Tuning a nanobody against a Pseudomonas antitoxin

The target is a SocA domain-containing antitoxin protein from a type II toxin-antitoxin system in an unclassified Pseudomonas, or possibly one domain of that protein. Its site combines a pair of strands and their connecting turn with nearby helices and a loop. The binder is a 124-residue nanobody. All structures and binding effects here are computed, and none is measured.

Target sequence: MKNTLIEIINYIIAKHQPSKKISLSRLIKTIYLADWKESITNKKQITNIEWFFNLNGPYNSLILKESEKEKSIKITTTLTERGKKLTTLETTEEKKNHLDAETIKILDFVIEATKNKKHNDLVKLVASTYPVISSEKFHTLNLIKKAEEYKEYLDNTEAP

Starting nanobody: EVQLVESGGGLVRAGGSLRLSCAASLRLDSDIDYTWGWFRQDPGKEREFVAAILSKSGITSYPDSVKGRFTISKDNARNAVYLQMNNLKPEDTAVYYCAVDLSINSDYDDWDYWGQGTQVTVSS

Predicted starting complex, target first:
Amino acid sequence: MKNTLIEIINYIIAKHQPSKKISLSRLIKTIYLADWKESITNKKQITNIEWFFNLNGPYNSLILKESEKEKSIKITTTLTERGKKLTTLETTEEKKNHLDAETIKILDFVIEATKNKKHNDLVKLVASTYPVISSEKFHTLNLIKKAEEYKEYLDNTEAP
Amino acid sequence: EVQLVESGGGLVRAGGSLRLSCAASLRLDSDIDYTWGWFRQDPGKEREFVAAILSKSGITSYPDSVKGRFTISKDNARNAVYLQMNNLKPEDTAVYYCAVDLSINSDYDDWDYWGQGTQVTVSS
Repeated sequence: MKNTLIEIINYIIAKHQPSKKISLSRLIKTIYLADWKESITNKKQITNIEWFFNLNGPYNSLILKESEKEKSIKITTTLTERGKKLTTLETTEEKKNHLDAETIKILDFVIEATKNKKHNDLVKLVASTYPVISSEKFHTLNLIKKAEEYKEYLDNTEAP
Repeated sequence: EVQLVESGGGLVRAGGSLRLSCAASLRLDSDIDYTWGWFRQDPGKEREFVAAILSKSGITSYPDSVKGRFTISKDNARNAVYLQMNNLKPEDTAVYYCAVDLSINSDYDDWDYWGQGTQVTVSS
């Protein structure tokens, strides 16, 4: 694949407002939404991630693992005053972008569409996507297959 | 389906100690640095955070009201978490709940599993 997962991660972190410091949750959800958008548009993912429907939504451990290997990414995990785990990622280095234009277009679309969504609204957005509503937890999410199902679903539901 | 079972509650005089235990009915996923927590609730009030520990890294957190008196610990082999409560005060009287958050993301969502609660009563 021309694009690597770490290049996609670095791009999202660098674009994150206001501080280039993003929660792990938002990072994962942004990548998921980009893979889903690409799947419904072009029948492919921008990543090679095999998505899994975990208890709290689509997940893959490679996102954190690849970020941990990258020396330019600082990862901080704390427990909040309410006992919740907070993991954030930030970068202090500007990295050259080797992403192709199609991938940048998809990422920019998702980042712009979600930039003003607070945590709960972003969770709801991901939960409302066809792969999540049409699947059972603890199974893989084949986004390409789900995109085909979604197209058939839309064609059959007499949409306005 | 995970069930959490608390034990160790009871009646104790002020200044005394209790040790609460909580065991999960199923093995929790060891790939995730998931969170054990203890909460407490007085009747008619909101649930209050008491202690948390991360299952792998062992990072802990306590509010000021219990810091130095309460200690959370874990036993991954027994699939369990403990709360050692020392120098108990009447204000510590509450129902204590064990909780687990298997969240992989750093979200502020509700905790995934909750126990039924165990009563702790501290008499003056």

Numbering runs sequentially along each chain, with no antibody scheme. At the start, the nanobody's CDR2 loop lies against target L79, and its framework residue F49 covers the target's turn from E81 to G83. CDR1 touches target K85, while CDR3 spreads from target K84 and K85 across to S25, K29 and H119 on the helices. Each design makes one swap in the best design so far and is compared with it.

Could N105T boost the nanobody's binding to the target? Yes, it is predicted to. This CDR3 asparagine rests against target S25, and threonine keeps that contact while also reaching target L24. Its methyl group plausibly suits the leucine better than a polar amide does. Elsewhere, binder S106 gains a hydrogen bond to the target's K85 backbone and binder D107 meets target V123, although binder D112 and Y113 let go of the loop around target L55. N105T is carried forward.

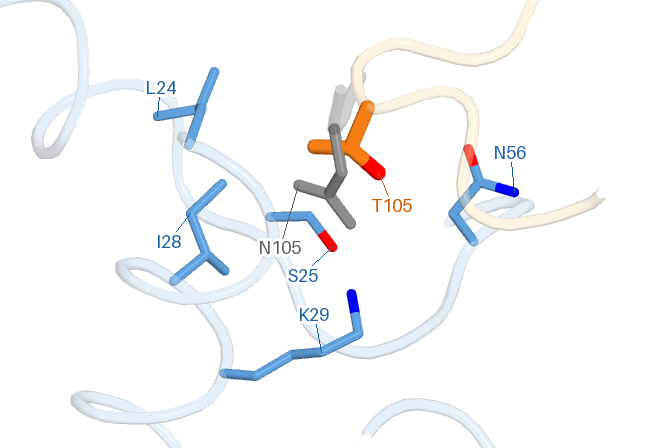
N105T beside target L24, S25, I28, K29 and N56, with the old side chain gray, the new one orange and target residues blue. Throughout, dashed lines are the polar contacts of just the one model drawn; a bond that most other predictions lack is treated as absent in the text.

Is the Y108F design predicted to bind less well than the best design so far? No, comparable binding is expected. Both CDR3 rings lie against target V123, and both residues hydrogen bond to target K84 through the backbone. Phenylalanine adds contact with target N56, while binder S106 loses its bond to target K85. The tyrosine hydroxyl appears dispensable, but with no gain from removing it, Y108 stays.

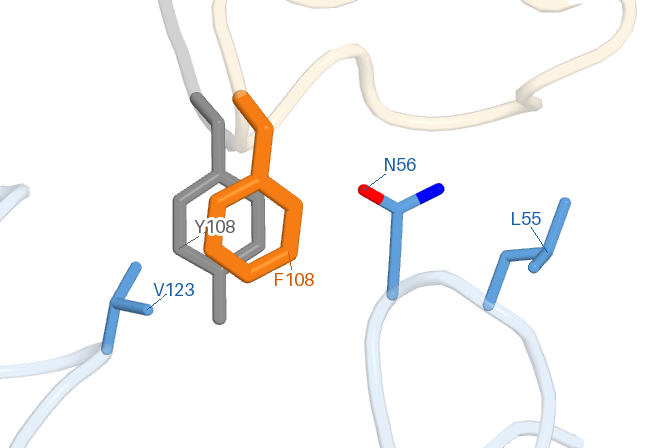
Y108F with target L55, N56 and V123.

True or false: I53V would cost the nanobody some of its binding. False; predicted binding is retained. Isoleucine and valine both only graze target L79 from this CDR2 position, so trimming a carbon probably takes little from the interface. The design keeps I53.

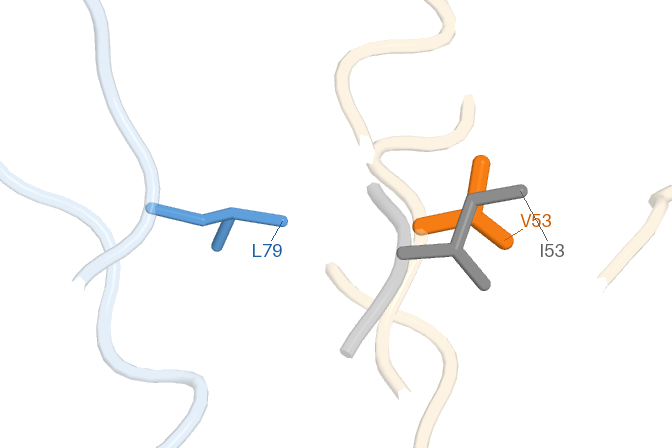
I53V with target L79.

Hypothetically, would L54P make this nanobody worse at binding or better? Far worse, according to the prediction. The CDR2 leucine sits against target L79 and K85, a good setting for a greasy side chain, since lysine has a long hydrocarbon stem. With proline, the complex cannot be modelled reliably, so the new contacts are unknown. Lost packing and a distorted loop are both plausible causes. L54 stays.

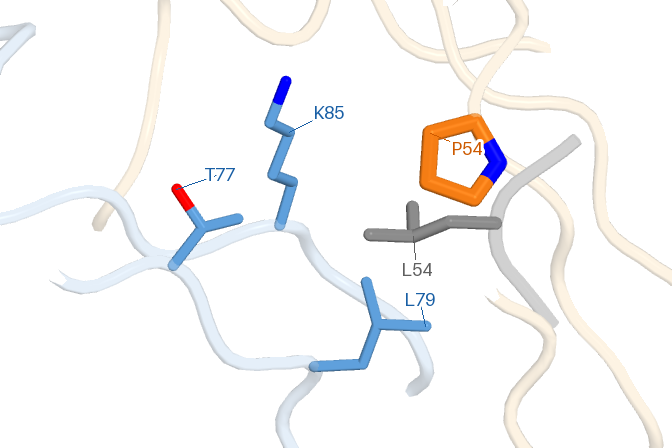
L54P with target T77, L79 and K85.

Before I put I104A on the order sheet, does it hurt binding? No, it is predicted to help. Isoleucine at this CDR3 position touches target Y59. Alanine still does, and its backbone now hydrogen bonds to target K85, though binder S106 loses contact with target K84. The smaller side chain may let the loop settle where that bond can form. I104A joins N105T in the best design so far.

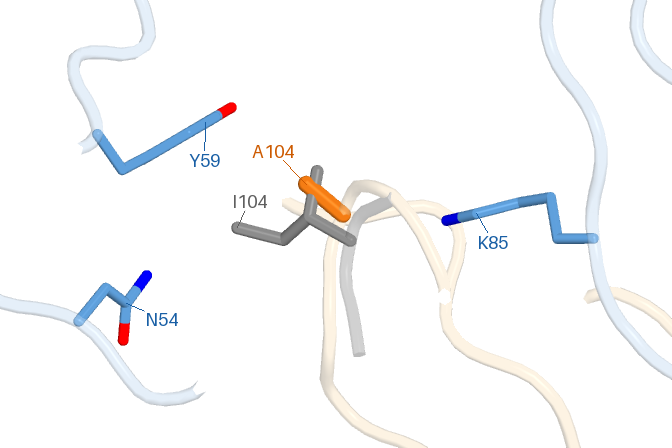
I104A with target N54, Y59 and K85.

Could D101L strengthen predicted binding? No, it likely weakens it. The CDR3 aspartate forms a salt bridge with target K84, whereas leucine finds no lasting partner on the target. Binder D110 also loses its backbone bond to that lysine, binder W111 leaves target G83, and binder S106 shifts from target K85 to K84. The charge pair seems to help position this part of the loop, and D101 is kept.

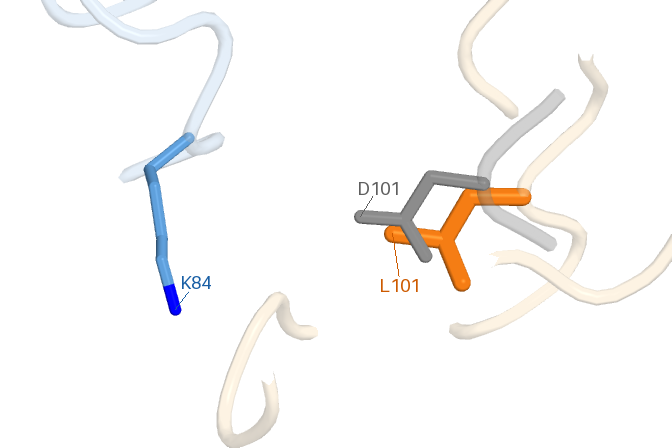
D101L with target K84.

Is weaker binding predicted for T105S? Yes, the predicted binding is much weaker. Threonine nestles against target L24 and S25, but serine merely brushes target S25 and K85, and binder S106 slips off K85. Serine has the hydroxyl without the methyl. Since asparagine also misses target L24, that small nonpolar contact is a likely reason for threonine's advantage over both. T105 stays.

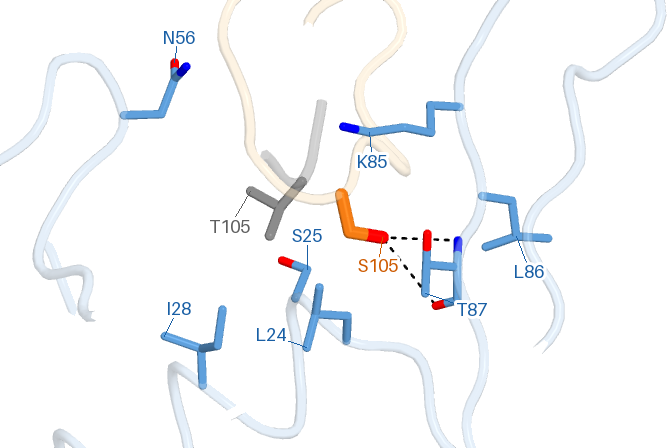
T105S with target L24, S25, I28, N56, K85, L86 and T87.

True or false: D33E would give up some binding. True, in the prediction. Either CDR1 residue makes a backbone hydrogen bond to target K85, and the charge is unchanged, so the local contact does not explain the result. Farther away, binder I59 loses target L79 and binder W111 loses target G83, which may mean the longer side chain nudges the nanobody's seating. D33 is retained.

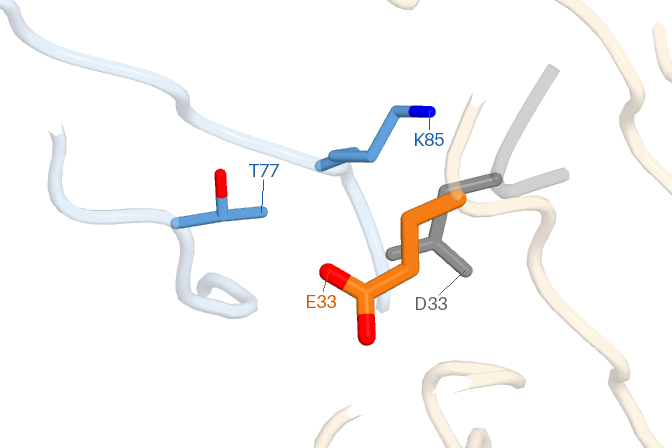
D33E with target T77 and K85.

Hypothetically, would D107S make binding worse or better? The predicted binding is far worse. This CDR3 aspartate forms a salt bridge with target K29 and a hydrogen bond to S25. It also makes backbone bonds with target N56 and H119 and lies against both of them and V123. Serine replaces all this with a backbone bond to target K84, while binder S106 and Y108 lose contacts too. A short, neutral side chain apparently cannot anchor the loop to the helices, so D107 stays.

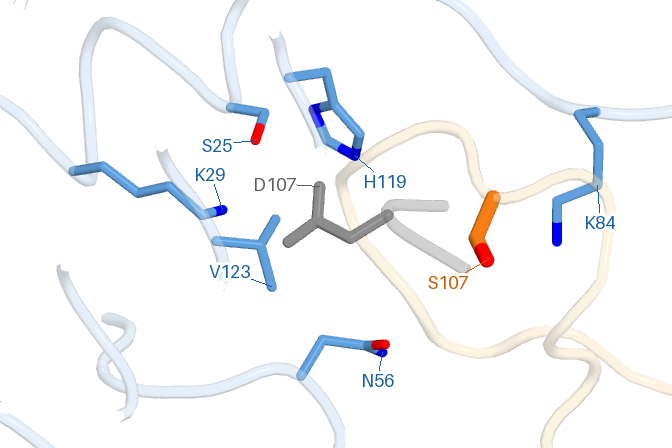
D107S with target S25, K29, N56, K84, H119 and V123.

Before S103R goes on the order sheet, does it hurt binding? Yes, predicted binding suffers. The CDR3 serine hydrogen bonds to target N56 and, through the backbone, to target K85. Arginine keeps these bonds and reaches target L55, but brings a positive charge close to target K84. Binder T105 gains a backbone bond to target N56, while binder A104 and S106 lose their hold on target K85. Repulsion and extra bulk probably outweigh the additions, and S103 is kept.

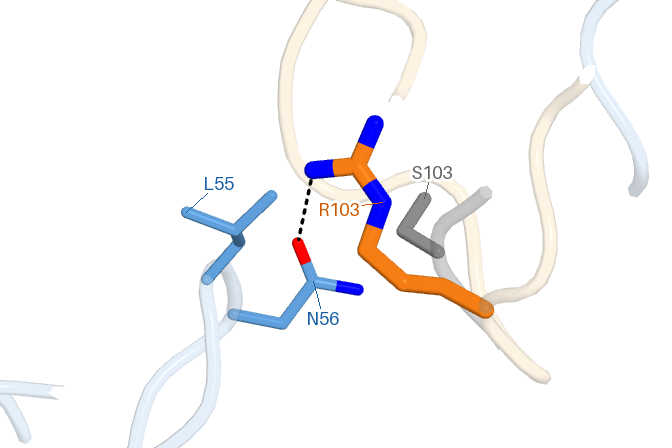
S103R with target L55 and N56.

Could D109G improve predicted binding? No, it likely reduces it. Aspartate and glycine both make only glancing contact with target K84 from this CDR3 position. The losses are among the neighbors: binder D101 gives up its salt bridge to target K84, binder Y108 its backbone bond to that lysine, and binder S106 its contact with target K85. Glycine's flexibility, or the missing negative charge, may unsettle the loop. D109 stays.

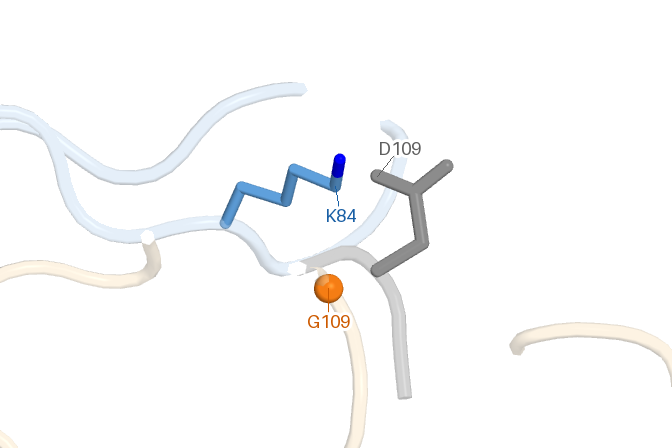
D109G with target K84.

Would the S106P design be expected to bind less well? Yes, weaker binding is predicted. The CDR3 serine touches target K85, and proline touches both K84 and K85, but binder A104 loses its backbone bond to K85. Proline restricts the backbone and may pull the loop out of the shape that bond needs. The design keeps S106.

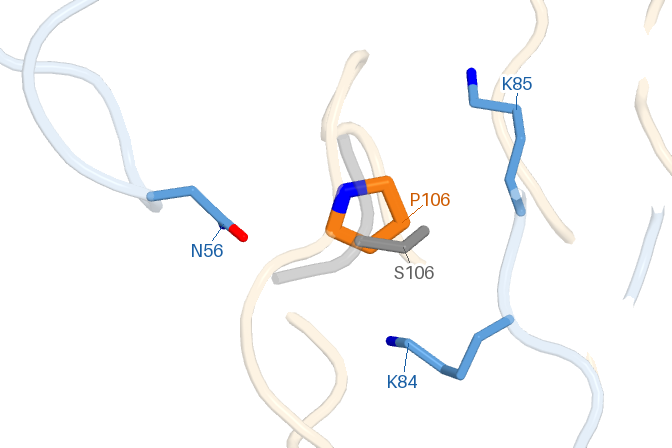
S106P with target N56, K84 and K85.

True or false: S61L would cost some binding. True, a loss is predicted. The CDR2 serine sits against target L79 and hydrogen bonds to the backbone of target T80. Leucine cannot make that side-chain bond. It keeps L79 and reaches target E81, which binder F49 no longer touches, while binder S106 picks up target K84. The added bulk seems a poor trade for a well-placed hydroxyl, so S61 stays.

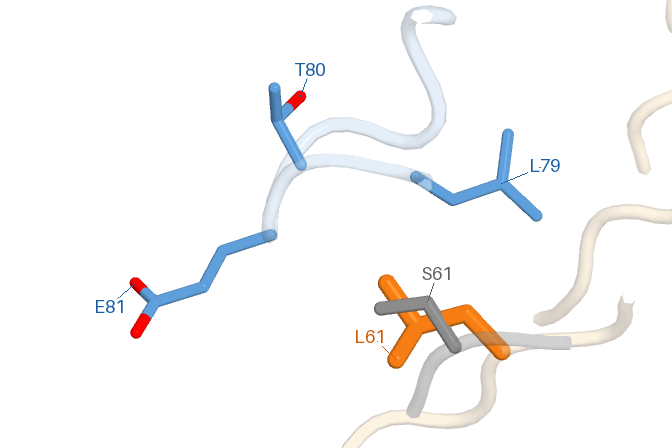
S61L with target L79, T80 and E81.

Hypothetically, would T60S make binding worse or better? Neither, as modelled. Threonine and serine both just skim target L79 from CDR2. This is the same chemical change as T105S, but here the methyl appears to have little to do at the interface. T60 is left in place.

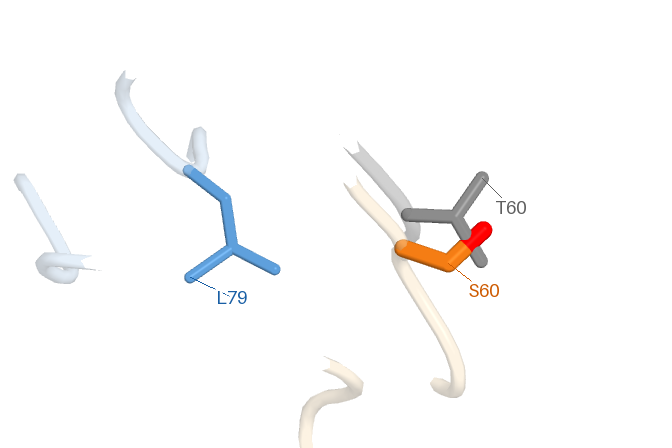
T60S with target L79.

Before I order A52V, does it hurt binding? Yes, predicted binding suffers badly. The CDR2 alanine lightly touches target L79 and G83, and valine presses against both. Meanwhile, binder S61 loses its bond to target T80, binder A104 its bond to target K85, and binder W111 its contact with target G83. The branched side chain probably acts as a wedge where the surfaces already fit closely. A52 stays.

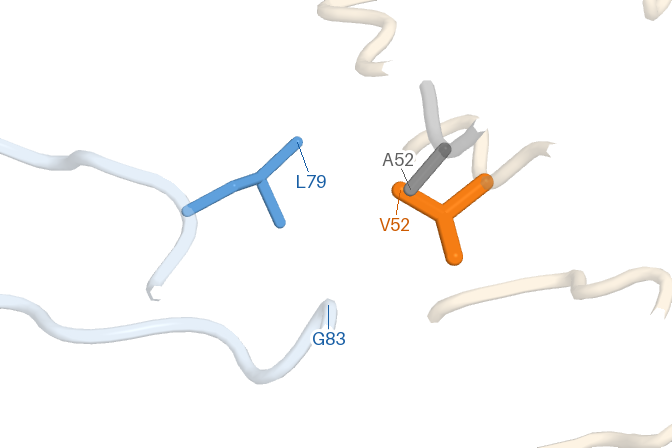
A52V with target L79 and G83.

Could A104W boost binding? No, it is predicted to reduce it sharply. Tryptophan spreads across target L24, S25, I28, N56 and Y59, but alanine's backbone bond to target K85 disappears. Binder T105 also loses target L24, and binder D110 its backbone bond to target K84. With isoleucine also faring worse than alanine, bulk here seems to keep CDR3 from seating properly. A104 is kept.

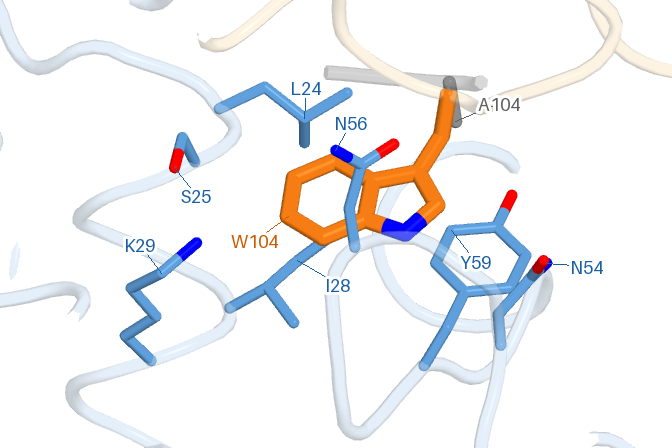
A104W with target L24, S25, I28, K29, N54, N56 and Y59.

The best design overall carries I104A+N105T. Its predicted binding is far better than the starting nanobody's, though the modelled interface is only moderately certain.

Final nanobody: EVQLVESGGGLVRAGGSLRLSCAASLRLDSDIDYTWGWFRQDPGKEREFVAAILSKSGITSYPDSVKGRFTISKDNARNAVYLQMNNLKPEDTAVYYCAVDLSATSDYDDWDYWGQGTQVTVSS

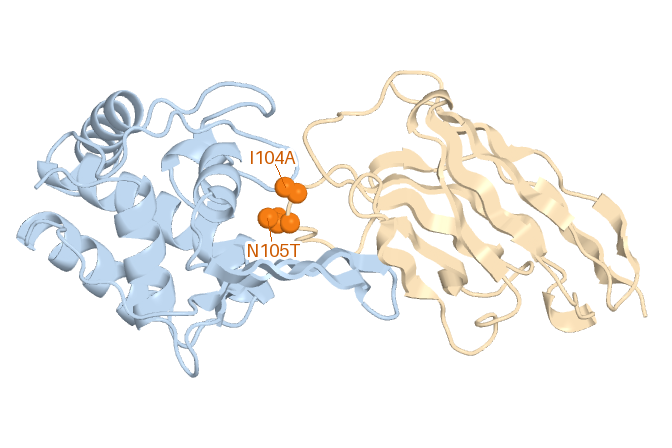
The final complex, with the target pale blue, the nanobody pale orange and the side chains that differ from the start as orange spheres.

The predictions favor a binder whose CDR3 backbone lies close along target K84 and K85, with acidic side chains meeting the target's lysines: binder D101 for target K84 and binder D107 for target K29. Between those anchors, they favor small residues on the binder: serine at 103 and 106, alanine at 104, and threonine at 105 to reach target L24. Binder 108 accepts either tyrosine or phenylalanine against target V123. Around target L79, the preferred binder residues are a nonpolar L54, a small A52 and an S61 that can hydrogen bond to the target's backbone.

Binder positions 53 and 60 tolerate the conservative swaps tried, while D33 and D109 seem best left alone. The predictions argue against positive charge near target K84, proline at binder 54 or 106, and extra bulk at binder 52, 61 or 104. On this site, a larger side chain that touches more of the target tends to lower predicted binding when it costs hydrogen bonds involving the backbone.